The target was ribosomal protein S8 from Agaricomycetes: MPLPHDLCSQLQNAFRARNARVAVHHSTQNLGILGILLRSGFISSVTRGTFAAPDPAAFHRVSDSQKRIWADLKYRDDLPVLNDMELISKPSHRVFMDLSEIRLICSGRRAQTVKPLGMGEVAVVRTKEKEHEWLEAREALALKLSGEVICRAR

The starting nanobody, numbered sequentially along the chain, was: QVQLVESGGGLVQAGGSLRLSCAASGRTESVFNMGWFRQAQGKEREFVATIFLAFPRTYYTNSVKGRFTISRDDATNTVYLQMNSLKPEDTAIYYCAADLTLPADPKLSPKQVDYWGQGTQVTVSS

All structures and outcomes here were computed predictions, not laboratory measurements.

The first variant was Ser30Gly + Tyr59Ser. In the binder's CDR1, Ser30 had packed against target Pro56 and His60 and hydrogen-bonded to the histidine, while Tyr59 in CDR2 had no lasting contact. The pair was predicted to be damaging. No reliable binding pose emerged, perhaps because glycine removed the hydroxyl and loosened the loop.

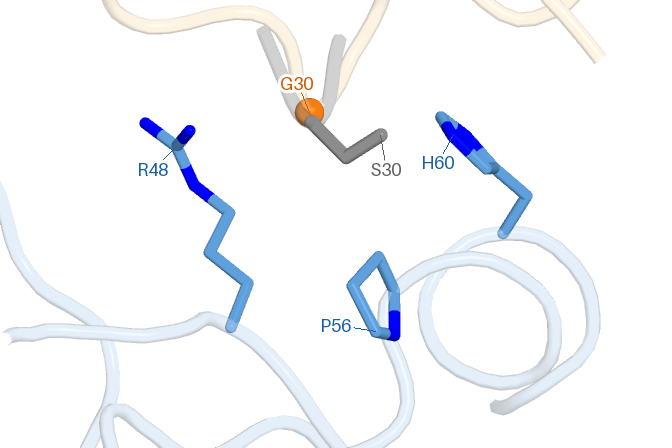
Ser30Gly overlaid on the earlier pose near target Arg48, Pro56 and His60, with the old side chain gray, the new one orange and target residues blue. Each close-up shows one of several predicted models, with close polar atoms joined by dashes; the discussion ignores those that don't recur across predictions.

Glu29Asp + Pro56Gly altered binder Glu29, which had hydrogen-bonded to target Arg48 through the backbone and both bonded to and rested on His60, and binder Pro56, which had touched target Glu131. The prediction was damaging, and placement became uncertain. Exchanging rigid proline for glycine may have made CDR2 too mobile.

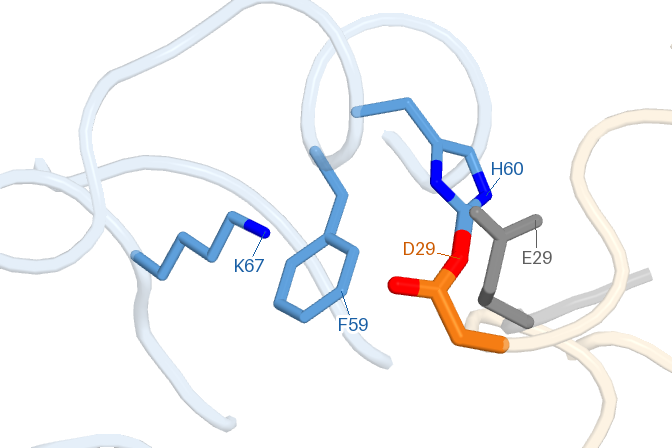
Glu29Asp beside target Phe59, His60 and Lys67.

Phe55Tyr + Arg57Leu changed CDR2, where Phe55 had lain against target Gly35 and Arg57 had formed a salt bridge with target Glu139 while pressing on the like-charged Arg39. This was predicted to be damaging. With no dependable pose, the added hydroxyl and the lost charge both remained suspects.

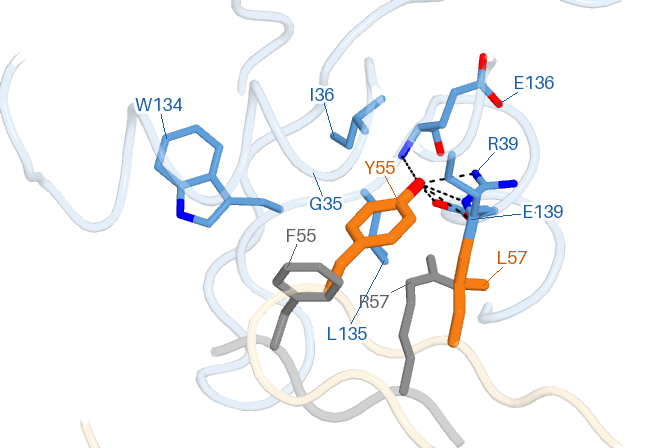
Phe55Tyr + Arg57Leu near target Gly35, Arg39 and Glu139.

Phe55Ser + Ala104Val replaced the ring over target Gly35 and the CDR3 alanine against target Ser44. It was predicted to be damaging, leaving the binding mode unresolved. Glycine exposes a flat patch of helix that a ring can cover and serine probably could not.

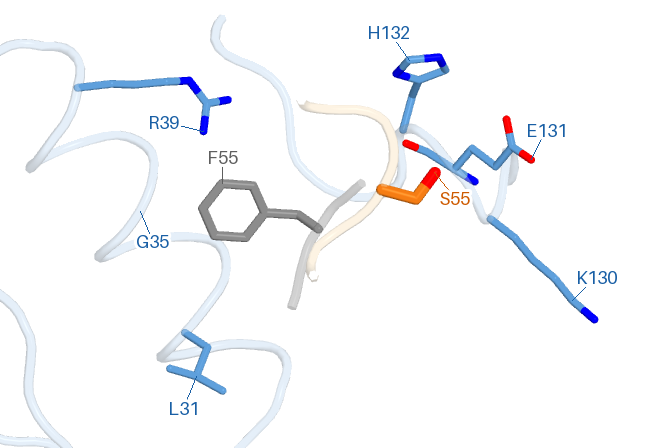
Phe55Ser overlaid on the earlier pose near target Leu31, Gly35 and Arg39.

In Leu102Tyr + Ala104Glu, binder Leu102 had packed against target Leu38 and shared a backbone hydrogen bond with Val46, and binder Ala104 had met target Ser44. The substitutions were predicted to be damaging. No convincing complex formed, possibly because larger, more polar side chains crowded this target strand.

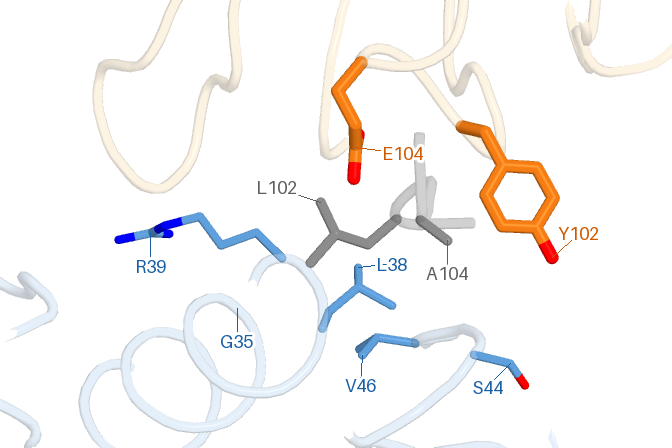
Leu102Tyr + Ala104Glu overlaid on the earlier pose near target Leu38, Ser44 and Val46.

Phe32Val + Leu102Ile changed that leucine along with Phe32 in CDR1, which had nestled among target Leu31, Val46, Thr47 and Arg48. Although both stayed hydrophobic, the pair was predicted to be damaging and gave no trustworthy pose. Shape may have mattered, since valine fills less space and isoleucine branches closer to the backbone.

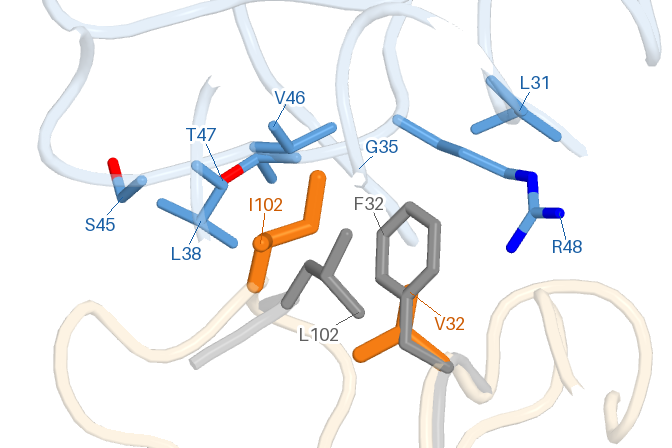
Phe32Val + Leu102Ile overlaid on the earlier pose near target Leu31, Leu38 and Val46.

Phe32Leu + Arg57Lys replaced the same ring and the arginine paired with target Glu139. These conservative substitutions were also predicted to be damaging, with the docking left uncertain. Leucine lacks a flat face and lysine offers fewer hydrogen bonds, so either could have been responsible.

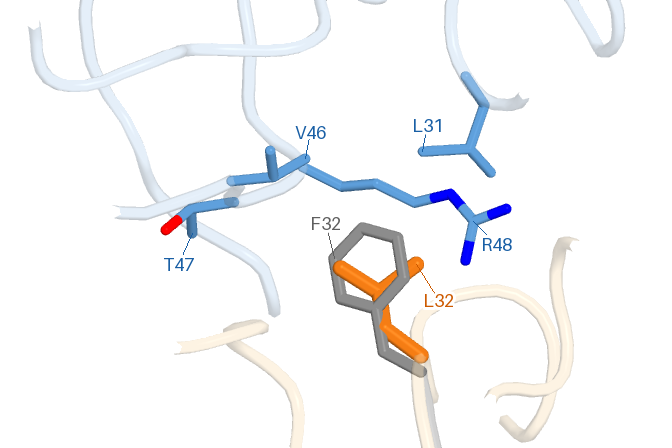
Phe32Leu among target Leu31, Val46, Thr47 and Arg48.

Arg27Trp + Phe32Tyr involved the ring beside target Val46 and binder Arg27, which had packed on target His60, bonded to it through the backbone and sat near the like-charged Arg61. The variant was predicted to be damaging. It had no reliable pose, so removing a possible repulsion evidently did not compensate for the other changes.

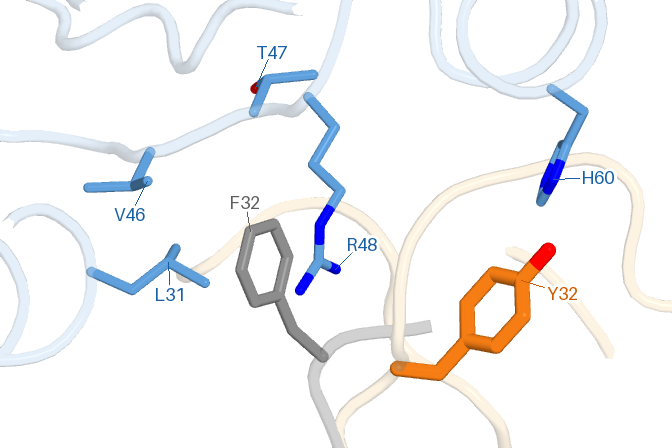
Phe32Tyr overlaid on the earlier pose near target Leu31, Val46 and Arg48.

Ser30Glu + Phe32Tyr changed the serine bonded to target His60 and, again, the ring beside target Leu31 and Val46. A damaging effect was predicted, with no settled placement. Both Tyr32 variants had now lost ground, hinting that a hydroxyl suited this largely nonpolar spot poorly. The starting design remained the running best.

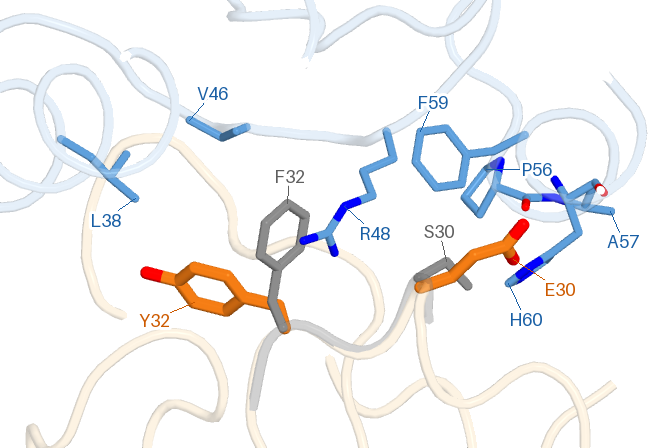
Ser30Glu + Phe32Tyr overlaid on the earlier pose near target Val46, Arg48 and His60.

Pro56Asn + Leu100Glu replaced the binder proline touching target Glu131 and the CDR3 leucine resting on target Pro56. The pair was predicted to be strongly advantageous, and both were carried forward in the new running best. Binder Asn56 hydrogen-bonded to target Glu131, Glu100 kept the packing on target Pro56, and binder Glu29 stopped packing against target His60. Asparagine can donate a hydrogen bond where proline and the earlier glycine have no side-chain donor, a plausible benefit, although neither substitution was tested alone.

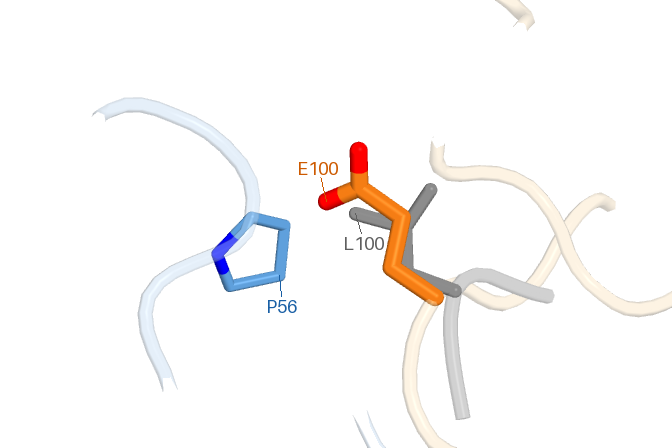
Leu100Glu beside target Pro56.

Glu29Asp + Ala54Val was built on that design, where binder Glu29 had a backbone bond to target Arg48 and lay against Phe59, and Ala54 in CDR2 only grazed target Leu31. It was predicted to be damaging. Yet binder Asp29 kept the backbone bond and bonded to and packed on target His60, while Val54 settled against target Leu31. Elsewhere, binder Ser30 gained a backbone bond to target Arg48, and binder Leu102 packed on target Val46. Binder Arg27 neared the like-charged target Arg61, but the contacts did not clearly explain the decline.

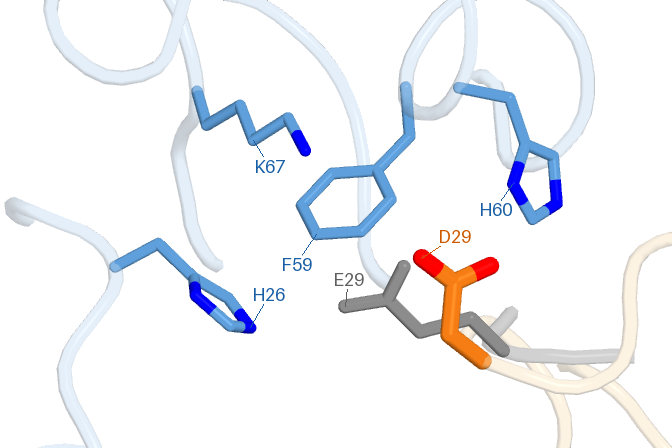
Glu29Asp near target His26, Phe59, His60 and Lys67.

Phe52Asp + Ala104Pro changed a CDR2 residue without steady target contact and the alanine that now both touched target Ser44 and shared a backbone hydrogen bond with it. This was predicted to be severely damaging, and no credible pose remained. Proline lacks a backbone amide hydrogen and may have disrupted that pairing, while aspartate may have unsettled the nanobody itself.

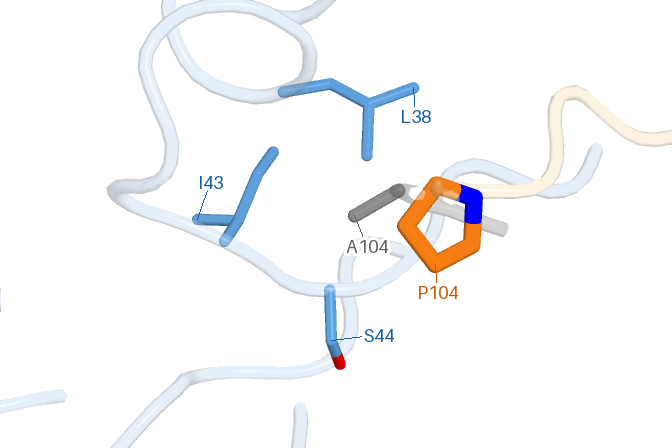
Ala104Pro near target Leu38, Ile43 and Ser44.

Ser30Thr + Phe32Gly altered the serine against target Pro56 and His60 and the ring amid target Leu31, Val46, Thr47 and Arg48. The predicted effect was highly damaging. The binder could not be placed reliably, plausibly because glycine left the ring's space empty.

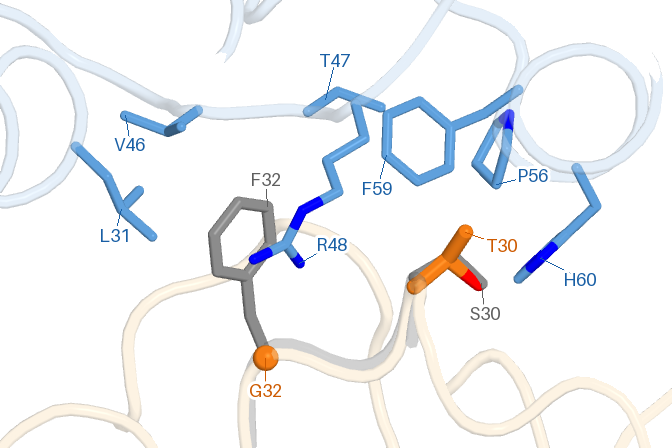
Ser30Thr + Phe32Gly overlaid on the earlier pose near target Leu31, Val46, Arg48 and His60.

Thr28Gln + Glu29Leu replaced a CDR1 threonine that brushed target His60 and the glutamate contacting target Arg48 and Phe59. It was predicted to be severely damaging, with no dependable complex. Losing an acid near target Lys67 and His60 may have contributed.

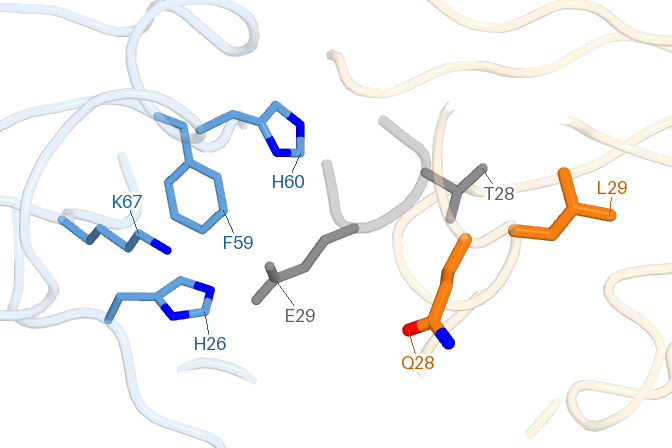
Thr28Gln + Glu29Leu overlaid on the earlier pose near target Phe59, His60 and Lys67.

Arg57Thr + Thr101Asn changed the arginine contacting target Arg39 and Glu139, and the CDR3 threonine hydrogen-bonded to target Thr47. Together they were predicted to be highly damaging. The pose became uncertain, and the loss of either polar interaction could have played a part.

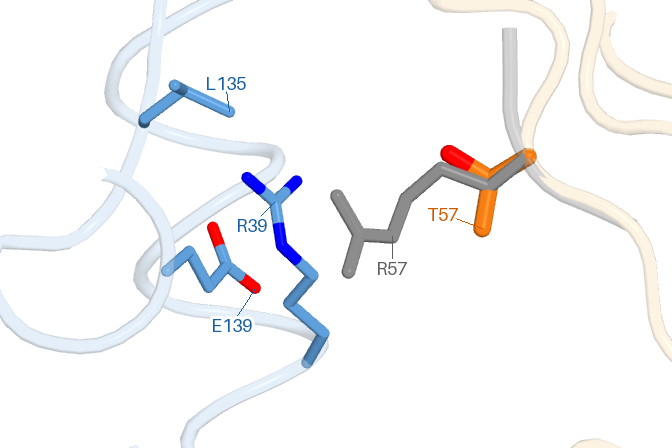
Arg57Thr overlaid on the earlier pose near target Arg39, Leu135 and Glu139.

Glu29Asp + Thr101Arg revisited the glutamate at target Arg48 and Phe59 and the threonine bonded to target Thr47. The variant was predicted to be strongly advantageous and became the running best, carrying both substitutions forward. Binder Asp29 gave up the Arg48 bond but packed on target Phe59 and His60, hydrogen-bonded to His60 and formed a salt bridge with Lys67. Binder Arg101 packed against target Thr47.

The rest of the interface shifted too. Binder Arg27 reached target Pro56, binder Phe55 moved from target Gly35 to Gly32, and binder Arg57 traded its Arg39 packing and Glu139 salt bridge for contact with target His132. The Lys67 pairing may have helped, but Asp29 had also appeared in two damaging variants, so any benefit probably depended on the accompanying substitutions.

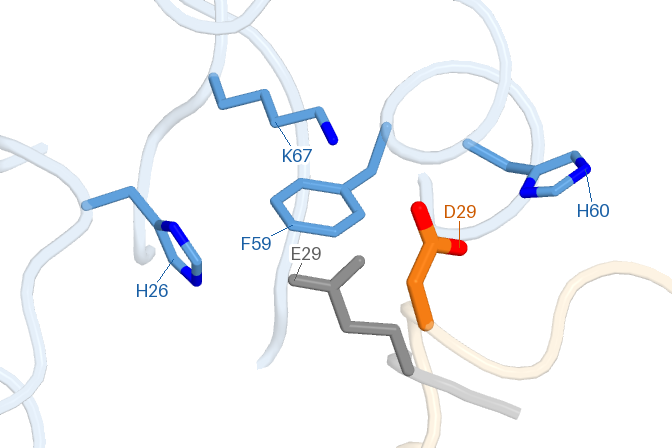
Glu29Asp near target His26, Phe59, His60 and Lys67.

Phe55Leu + Ala104Pro replaced the ring now lying on target Leu31 and Gly32 and the alanine now against target Leu38. It was predicted to be severely damaging and yielded no reliable pose. Leucine may have covered the helix less well, or proline may have distorted CDR3.

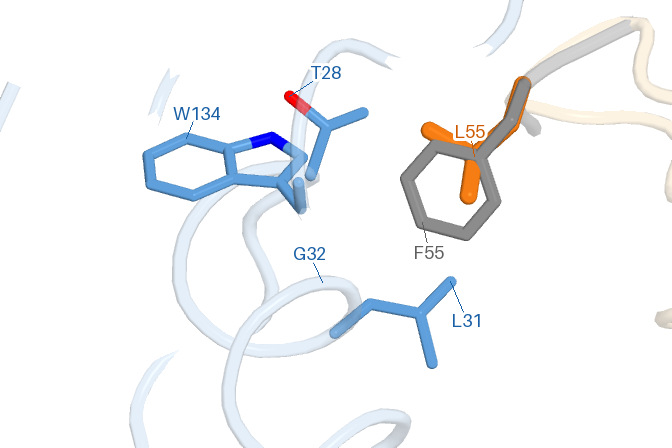
Phe55Leu overlaid on the earlier pose near target Thr28, Leu31, Gly32 and Trp134.

The best design overall carried Glu29Asp + Pro56Asn + Leu100Glu + Thr101Arg, and its confidently modelled interface was predicted to be far better than the starting one: QVQLVESGGGLVQAGGSLRLSCAASGRTDSVFNMGWFRQAQGKEREFVATIFLAFNRTYYTNSVKGRFTISRDDATNTVYLQMNSLKPEDTAIYYCAADERLPADPKLSPKQVDYWGQGTQVTVSS

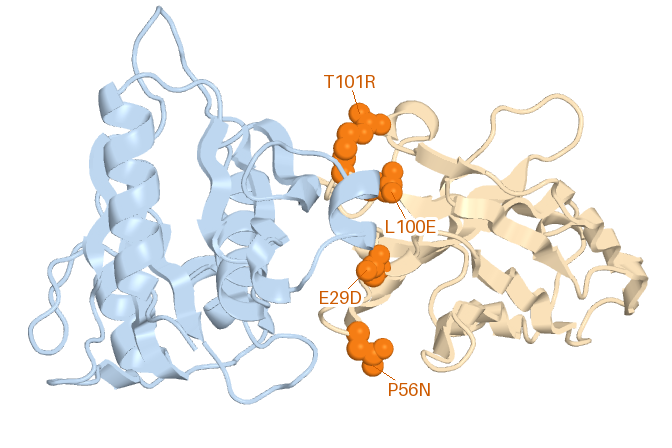
The final complex, with the target pale blue, the binder pale orange and side chains that differ from the start as orange spheres.

The predictions favored a nonpolar center, with binder Phe32 among target Leu31, Val46, Thr47 and Arg48, Phe55 over target Leu31 and Gly32, and Leu102 and a small Ala104 against target Leu38. Backbone hydrogen bonds from binder Leu102 to target Val46 and binder Val31 to target Arg48 accompanied this packing.

Around that center, they favored an acid at binder position 29 facing target His60 and Lys67, and a small serine at 30 beside target Pro56. Long side chains supplied further packing, with binder Arg27 and Glu100 on target Pro56, Arg101 on target Thr47 and Arg57 on target His132. Binder Asn56 was retained, although its bond to target Glu131 did not persist in the best design.

The predictions argued against replacing binder Phe32, Phe55 or Leu102, even conservatively, against larger residues or proline at 104, and against changing Ser30 or Arg57. Because every substitution came with a partner, these were patterns across variants rather than isolated effects.